Side-chain preferences of a minibinder against a Pseudoalteromonas thermostable hemolysin

The target was thermostable hemolysin from Pseudoalteromonas, or possibly one domain of it: MSAIPLHNQTISASALLWAKVGQIGRDELEQTVKSGFASAYQANLHDFYPLLSRLSTSQGDCVLGLRLAANADLFVEQYLQQPIERFLPQCQTRAQIAELGNLYSTHRSATLGHFIVVTRAFLDTDIQYLAFTGTLQVRNLMAWCEVPICELSVAQSECVASALDYGSYYAADPKVCVVDLRSAQQVVANNKLFSKLADLYAREAEQLKKGLCV

The starting design was a helical minibinder of 66 residues: MSEEQDEKAAYILRYLFRNGHPAVSEEAEDKLFKLAQELLDGTEYTDDEVQKMIDEIVEKDKKERQ

Co-folded model of the target and the binder:
Amino acid sequence: MSAIPLHNQTISASALLWAKVGQIGRDELEQTVKSGFASAYQANLHDFYPLLSRLSTSQGDCVLGLRLAANADLFVEQYLQQPIERFLPQCQTRAQIAELGNLYSTHRSATLGHFIVVTRAFLDTDIQYLAFTGTLQVRNLMAWCEVPICELSVAQSECVASALDYGSYYAADPKVCVVDLRSAQQVVANNKLFSKLADLYAREAEQLKKGLCV
Amino acid sequence: MSEEQDEKAAYILRYLFRNGHPAVSEEAEDKLFKLAQELLDGTEYTDDEVQKMIDEIVEKDKKERQ
């Protein structure tokens, strides 16, 4: 039997905090995004996604925002000449698309953990595509995970009226990306390390899924 | 057995992903992920060997970062 003493520890606190506009914790999450973008890009953000989520890890924290395309136009559609579903030949309805944005992370492990949480939260739901603006750093992480991404466009600052609020963000080589969540879920299922990490975050993924109402 | 190796790999993942441990560099993180993967693939290390490998990776990382 293993003598490692931590295998039986109770993890009593969730690593995930999420909030929608008007809920307890929302102002703190907005300030985290705003401060993070200010620190990273000298940005001054004024608009935030309808749900904000923070994952806390030993390596650092990752905050991100989520929205459902059924409920709104997507931020990334400003960079595109047509609605995003026109680029997704197997997409039947906007109700299959979610968007991730307001991404700020202090460490790659927190980003990886949060992406695992998001991927698991959408398991067995109608959401099949995750759209986002991926900086070079984020695209490199996806490549490291061997998760296929579809790059639809360069995210040109000229396409966004509020681009001056983003400081140096566009120097990070952002591109409009889409992940097929079924492919991402298969990558997680077929990789023993990612599967174990997904199990570690099963409670957090369920909490996020409830927040998204999916 | 396989369950015992899974528990050792889970320990490494908790080290990286739960609160209570100092952050490590991306290089040290990669080494810890590789160790966790070896355990999940069935490589047999004792508890002492695993702990020693973790300690060596973390200590080398601290020295290289200051």

The site on the target combined a strand and loop (S56 to Q59), the nearby A15, and helices bearing L112, L193, L197, L200 and Y201 among charged residues such as R108, K196 and E204. Binding was never measured; all structures and outcomes were computed. Each round applied two substitutions to the current lead. Substituted positions belong to the binder, and their contact partners to the target.

Round 1 paired N19→L with Q37→E. N19 had hydrogen-bonded to target S58 through its backbone, while Q37 grazed N191, K192 and L193. Predicted binding improved, and both substitutions were kept. L19 lay against S56 and T57, whereas E37 remained peripheral, suggesting a benefit from covering the strand.

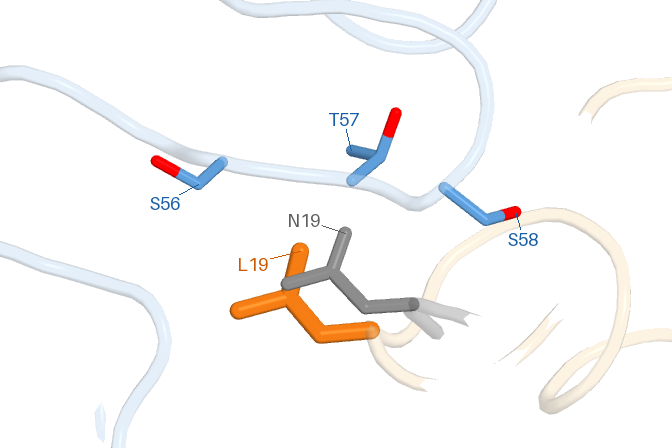
N19→L beside target S56, T57 and S58, with the old side chain gray, the new one orange and target residues blue. Each close-up shows one of several predicted models, with close polar atoms joined by dashes; a bond that most other predictions lack is treated as absent in the text.

Round 2 introduced R18→F and F33→M. In the binder's loop, R18 had touched target L200 and Y201 and formed a salt bridge with E204; F33, in the second helix, rested on L193. The pair strengthened modelled binding and joined the current lead. F18 gave up the salt bridge but packed against A15, L200 and Y201, a largely nonpolar surface that plausibly suited a ring. M33 stayed on L193.

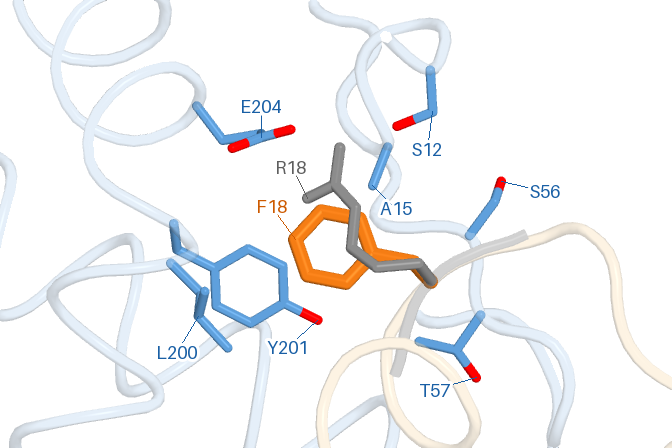
R18→F among target A15, L200, Y201 and E204.

Round 3 tested F18→S, removing that ring, with H21→G, at a loop residue whose backbone bonded to target S58. Together they hurt predicted binding badly. S18 kept its backbone bonds to S58 but exchanged the nonpolar surface for S12, and G21 lost its bond. Lost packing and a looser loop may both have contributed.

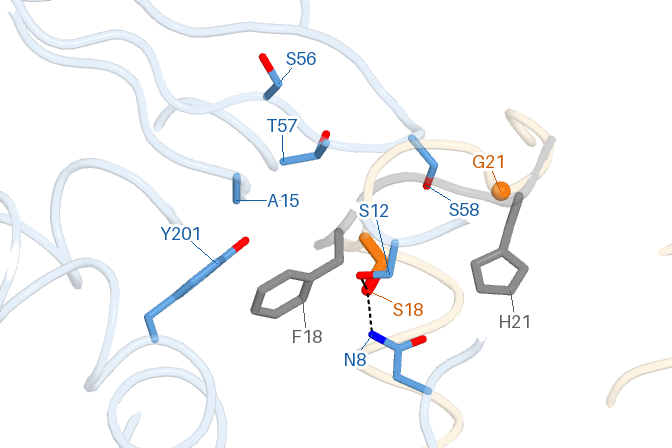
F18→S and H21→G near target S12, A15, S58 and Y201.

Round 4 combined F17→P and L19→Y. F17, ending the first helix, had contacted target S109, L112, L197 and Y201, while L19 covered the strand. A large loss of affinity was predicted. The variant could not be placed reliably, although proline would be expected both to remove aromatic packing and to disturb the helix.

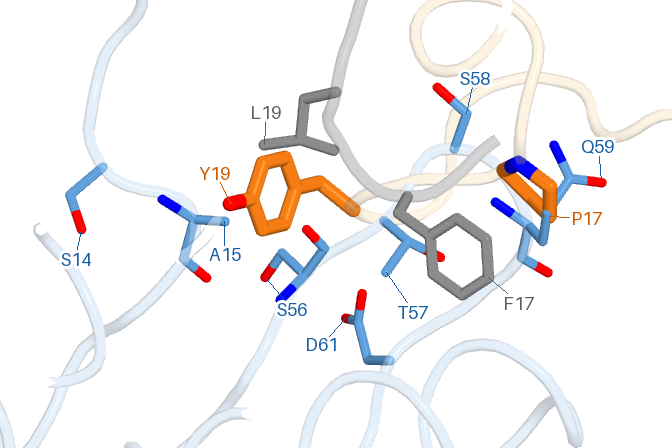
F17→P and L19→Y laid onto the earlier design's pose, near target A15 and S56 to Q59.

Round 5 made Y15→G and L19→P. Y15, in the first helix, had only brushed target S58 and Q59; L19 lay on S56 and T57. The pair was a computed improvement and was carried forward. P19 packed against A15 and S56, and the backbones of binder G15 and L16 gained hydrogen bonds to S58. Glycine's freedom and proline's rigidity may together have fitted this turn to the target.

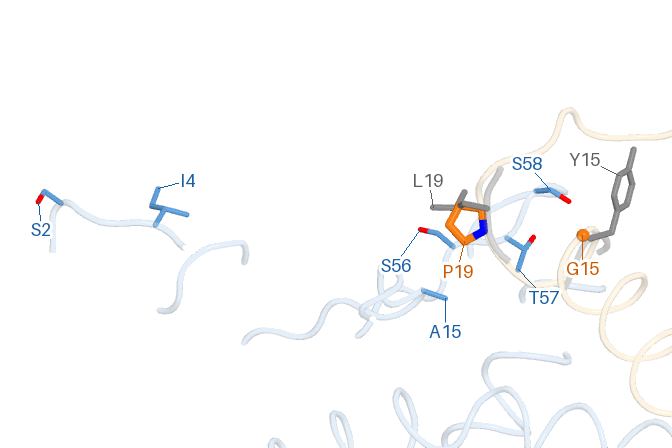
Y15→G and L19→P beside target A15, S56, T57 and S58.

Round 6 brought P19→F and E29→Y. P19 had touched target A15 and S56, while E29, in the second helix, met Q59 and hydrogen-bonded to H107 and S109. Predicted binding worsened sharply. The binder shifted and neither new ring found a stable partner, perhaps because the original arrangement could not accommodate their bulk.

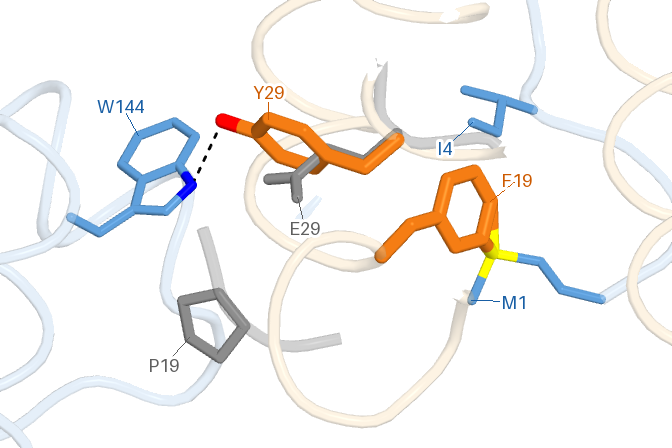
P19→F and E29→Y, with the old binder laid onto the new pose and target M1, I4 and W144 drawn.

Round 7 coupled F18→S with V24→I. F18 had packed against target A15, L200, Y201 and E204, and the V24 backbone bonded to Q59. The substitutions weakened modelled binding. Both loop positions retained their backbone bonds, which pointed to the missing ring as the likelier cause.

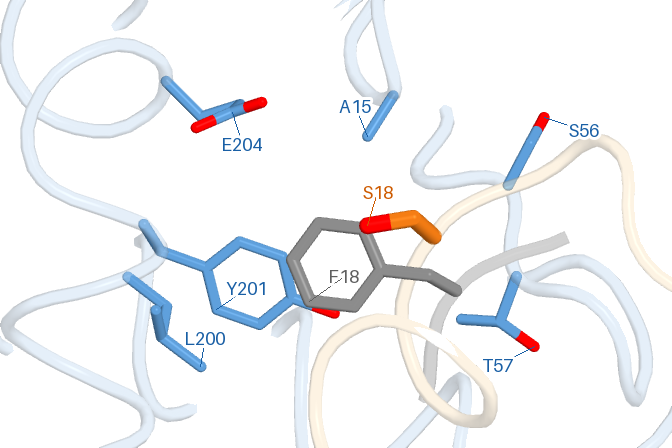
F18→S facing target A15, L200, Y201 and E204.

Round 8 examined F17→S and E29→L. F17 had lain against target S109, L112 and L197, and E29 had bonded to H107 and S109. The combination hurt predicted binding. S17 contacted only Y201, and leucine could not replace the glutamate's hydrogen bonds; either loss could have been responsible.

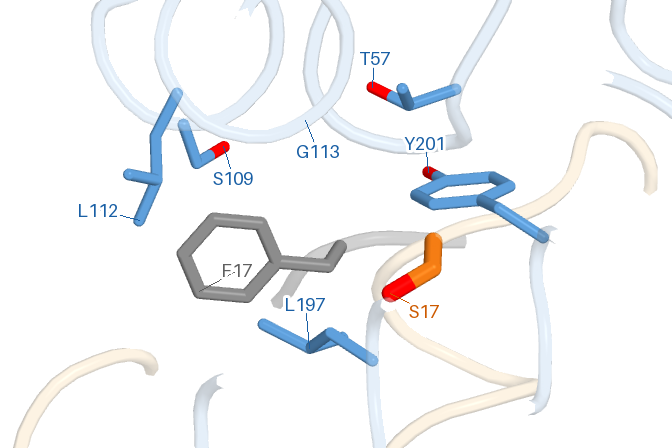
F17→S among target S109, L112, L197 and Y201.

Round 9 joined L13→I to P19→N. L13, in the first helix, had contacted target L193, K196, L197 and L200, and P19 sat on A15 and S56. The expected result was lower affinity. I13 kept the same partners, but N19 only skimmed the strand and binder L16 lost a backbone bond to S58, consistent with proline helping to organize the turn.

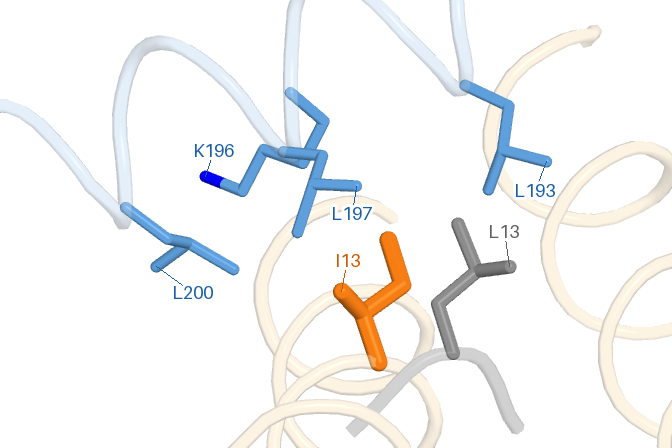
L13→I against target L193, K196, L197 and L200.

Round 10 applied F17→Q and F18→R to the adjacent rings, which together had covered target L112, L197, L200 and Y201. This was a major setback for predicted binding. In a shifted pose, Q17 hydrogen-bonded to S109 and Y201, and R18 formed a salt bridge with E204. These polar contacts apparently could not compensate for the lost aromatic packing.

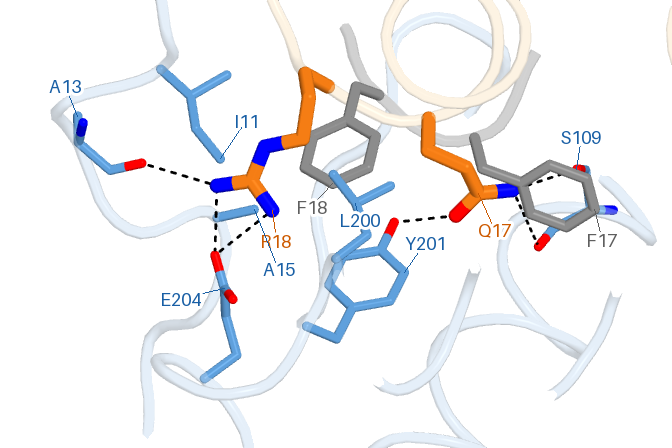
F17→Q and F18→R near target A13, S109, L200, Y201 and E204.

Round 11 enlarged two residues that had leaned on target Q59, through L16→F and A23→L. Computed binding worsened. Both still reached Q59, but position 16 lost its backbone-to-backbone bond with S58, so the added bulk may have displaced the turn.

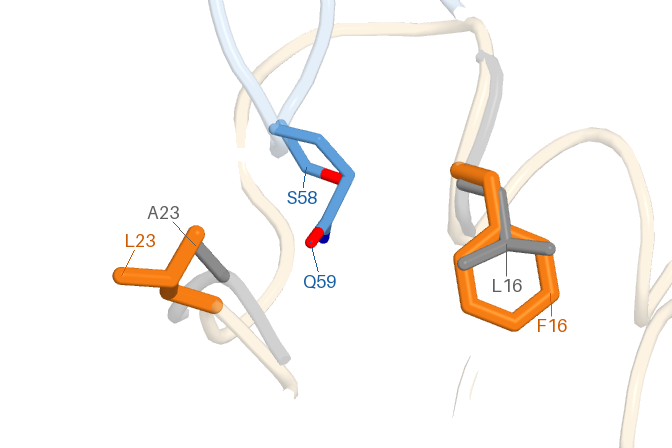
L16→F and A23→L beside target S58 and Q59.

Round 12 comprised F18→Y and D30→Y. F18 had occupied the surface around target L200 and Y201, and D30 formed a salt bridge with R108. The pair left predicted binding about as it was, and the current lead was retained. Y18 preserved most of the ring's packing and hydrogen-bonded to E204 and the L200 backbone, while Y30 had no lasting contact. The substitutions may each have been neutral or may have offset one another.

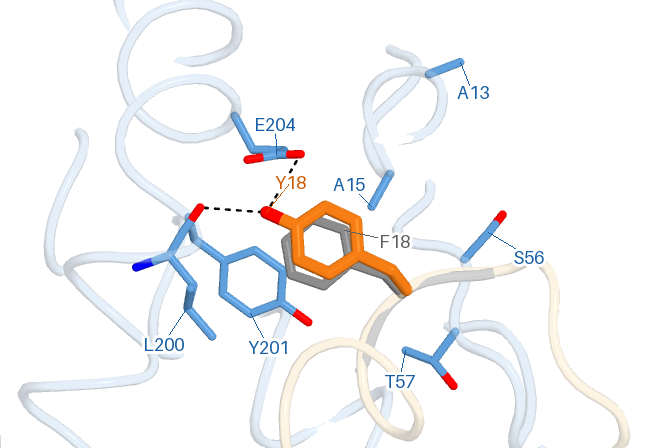
F18→Y among target A15, L200, Y201 and E204.

Round 13 evaluated F17→Y with L40→D. F17 had touched target S109, L112 and L197; L40, in the second helix, lay across K192, L193 and K196. They hurt modelled binding. Y17 no longer reached L112, and although binder D40 and D6 gained salt bridges to K196, binder L13 lost contact with L193. Added polarity at either hydrophobic contact was a plausible cost.

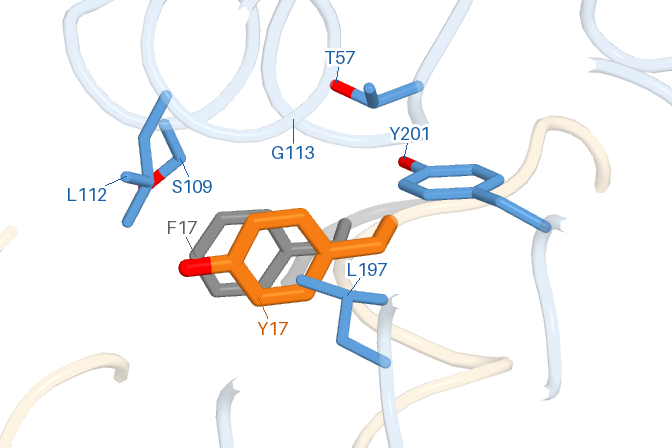
F17→Y near target S109, L112, L197 and Y201.

Round 14 paired L16→S with L40→D, replacing leucines that had rested on target Q59 and on K192, L193 and K196, respectively. The prediction was a steep fall in affinity. S16 kept its backbone bonds to S58 but left Q59, and D40 paired with K196 but left L193. Leucine packing seemed worth more than the new charge pairing, although the positions could not be separated.

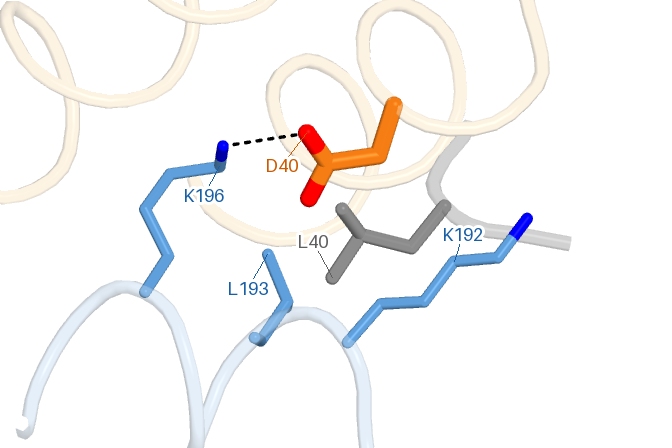
L40→D beside target K192, L193 and K196.

Round 15 combined F18→S with A23→E. F18 had covered target A15, L200, Y201 and E204, and A23 touched Q59. The pair was a setback for predicted binding. E23 still met Q59, whereas S18 retained only its backbone bond to S58, again implicating the lost ring.

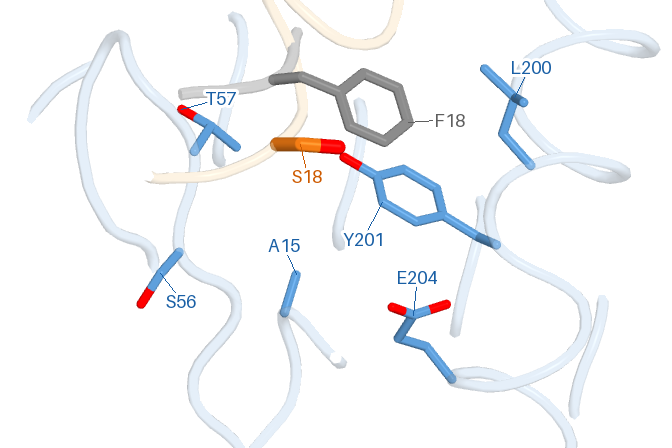
F18→S alongside target A15, L200, Y201 and E204.

The best design was therefore that of round 5, predicted to bind far better than the start and with a confidently modelled interface. It carried Y15→G, R18→F, N19→P (by way of leucine), F33→M and Q37→E: MSEEQDEKAAYILRGLFFPGHPAVSEEAEDKLMKLAEELLDGTEYTDDEVQKMIDEIVEKDKKERQ

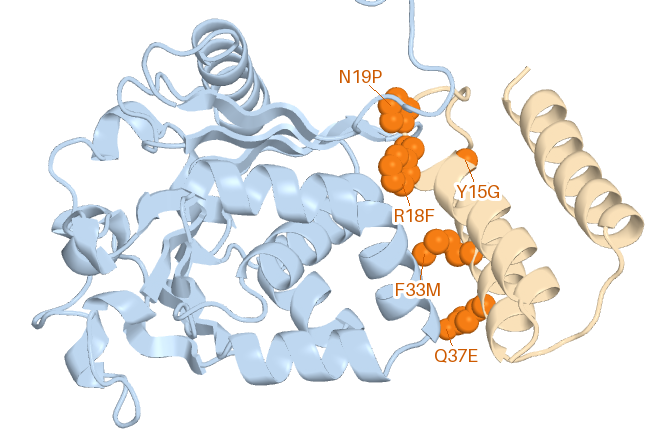
The final complex, with the target pale blue, the binder pale orange and side chains that differ from the start as orange spheres.

Because substitutions came in pairs, individual preferences remained inferences. The predictions favored adjacent aromatic residues on the binder: phenylalanine at 17 against target L112 and L197, and phenylalanine, or possibly tyrosine, at 18 against A15 and Y201. They also favored a turn with G15, L16 and P19 that presented its backbone to target S58. Around this core, the preferred design kept leucines at 13 and 40 against the helix bearing L193, and glutamate at 29 for hydrogen bonds to H107 and S109. The predictions disfavored designs with polar residues or proline at 17, serine or arginine at 18, added bulk at 16 and 23, replacements for P19 or E29, or aspartate at 40. New salt bridges and hydrogen bonds did not appear to repay the loss of hydrophobic packing.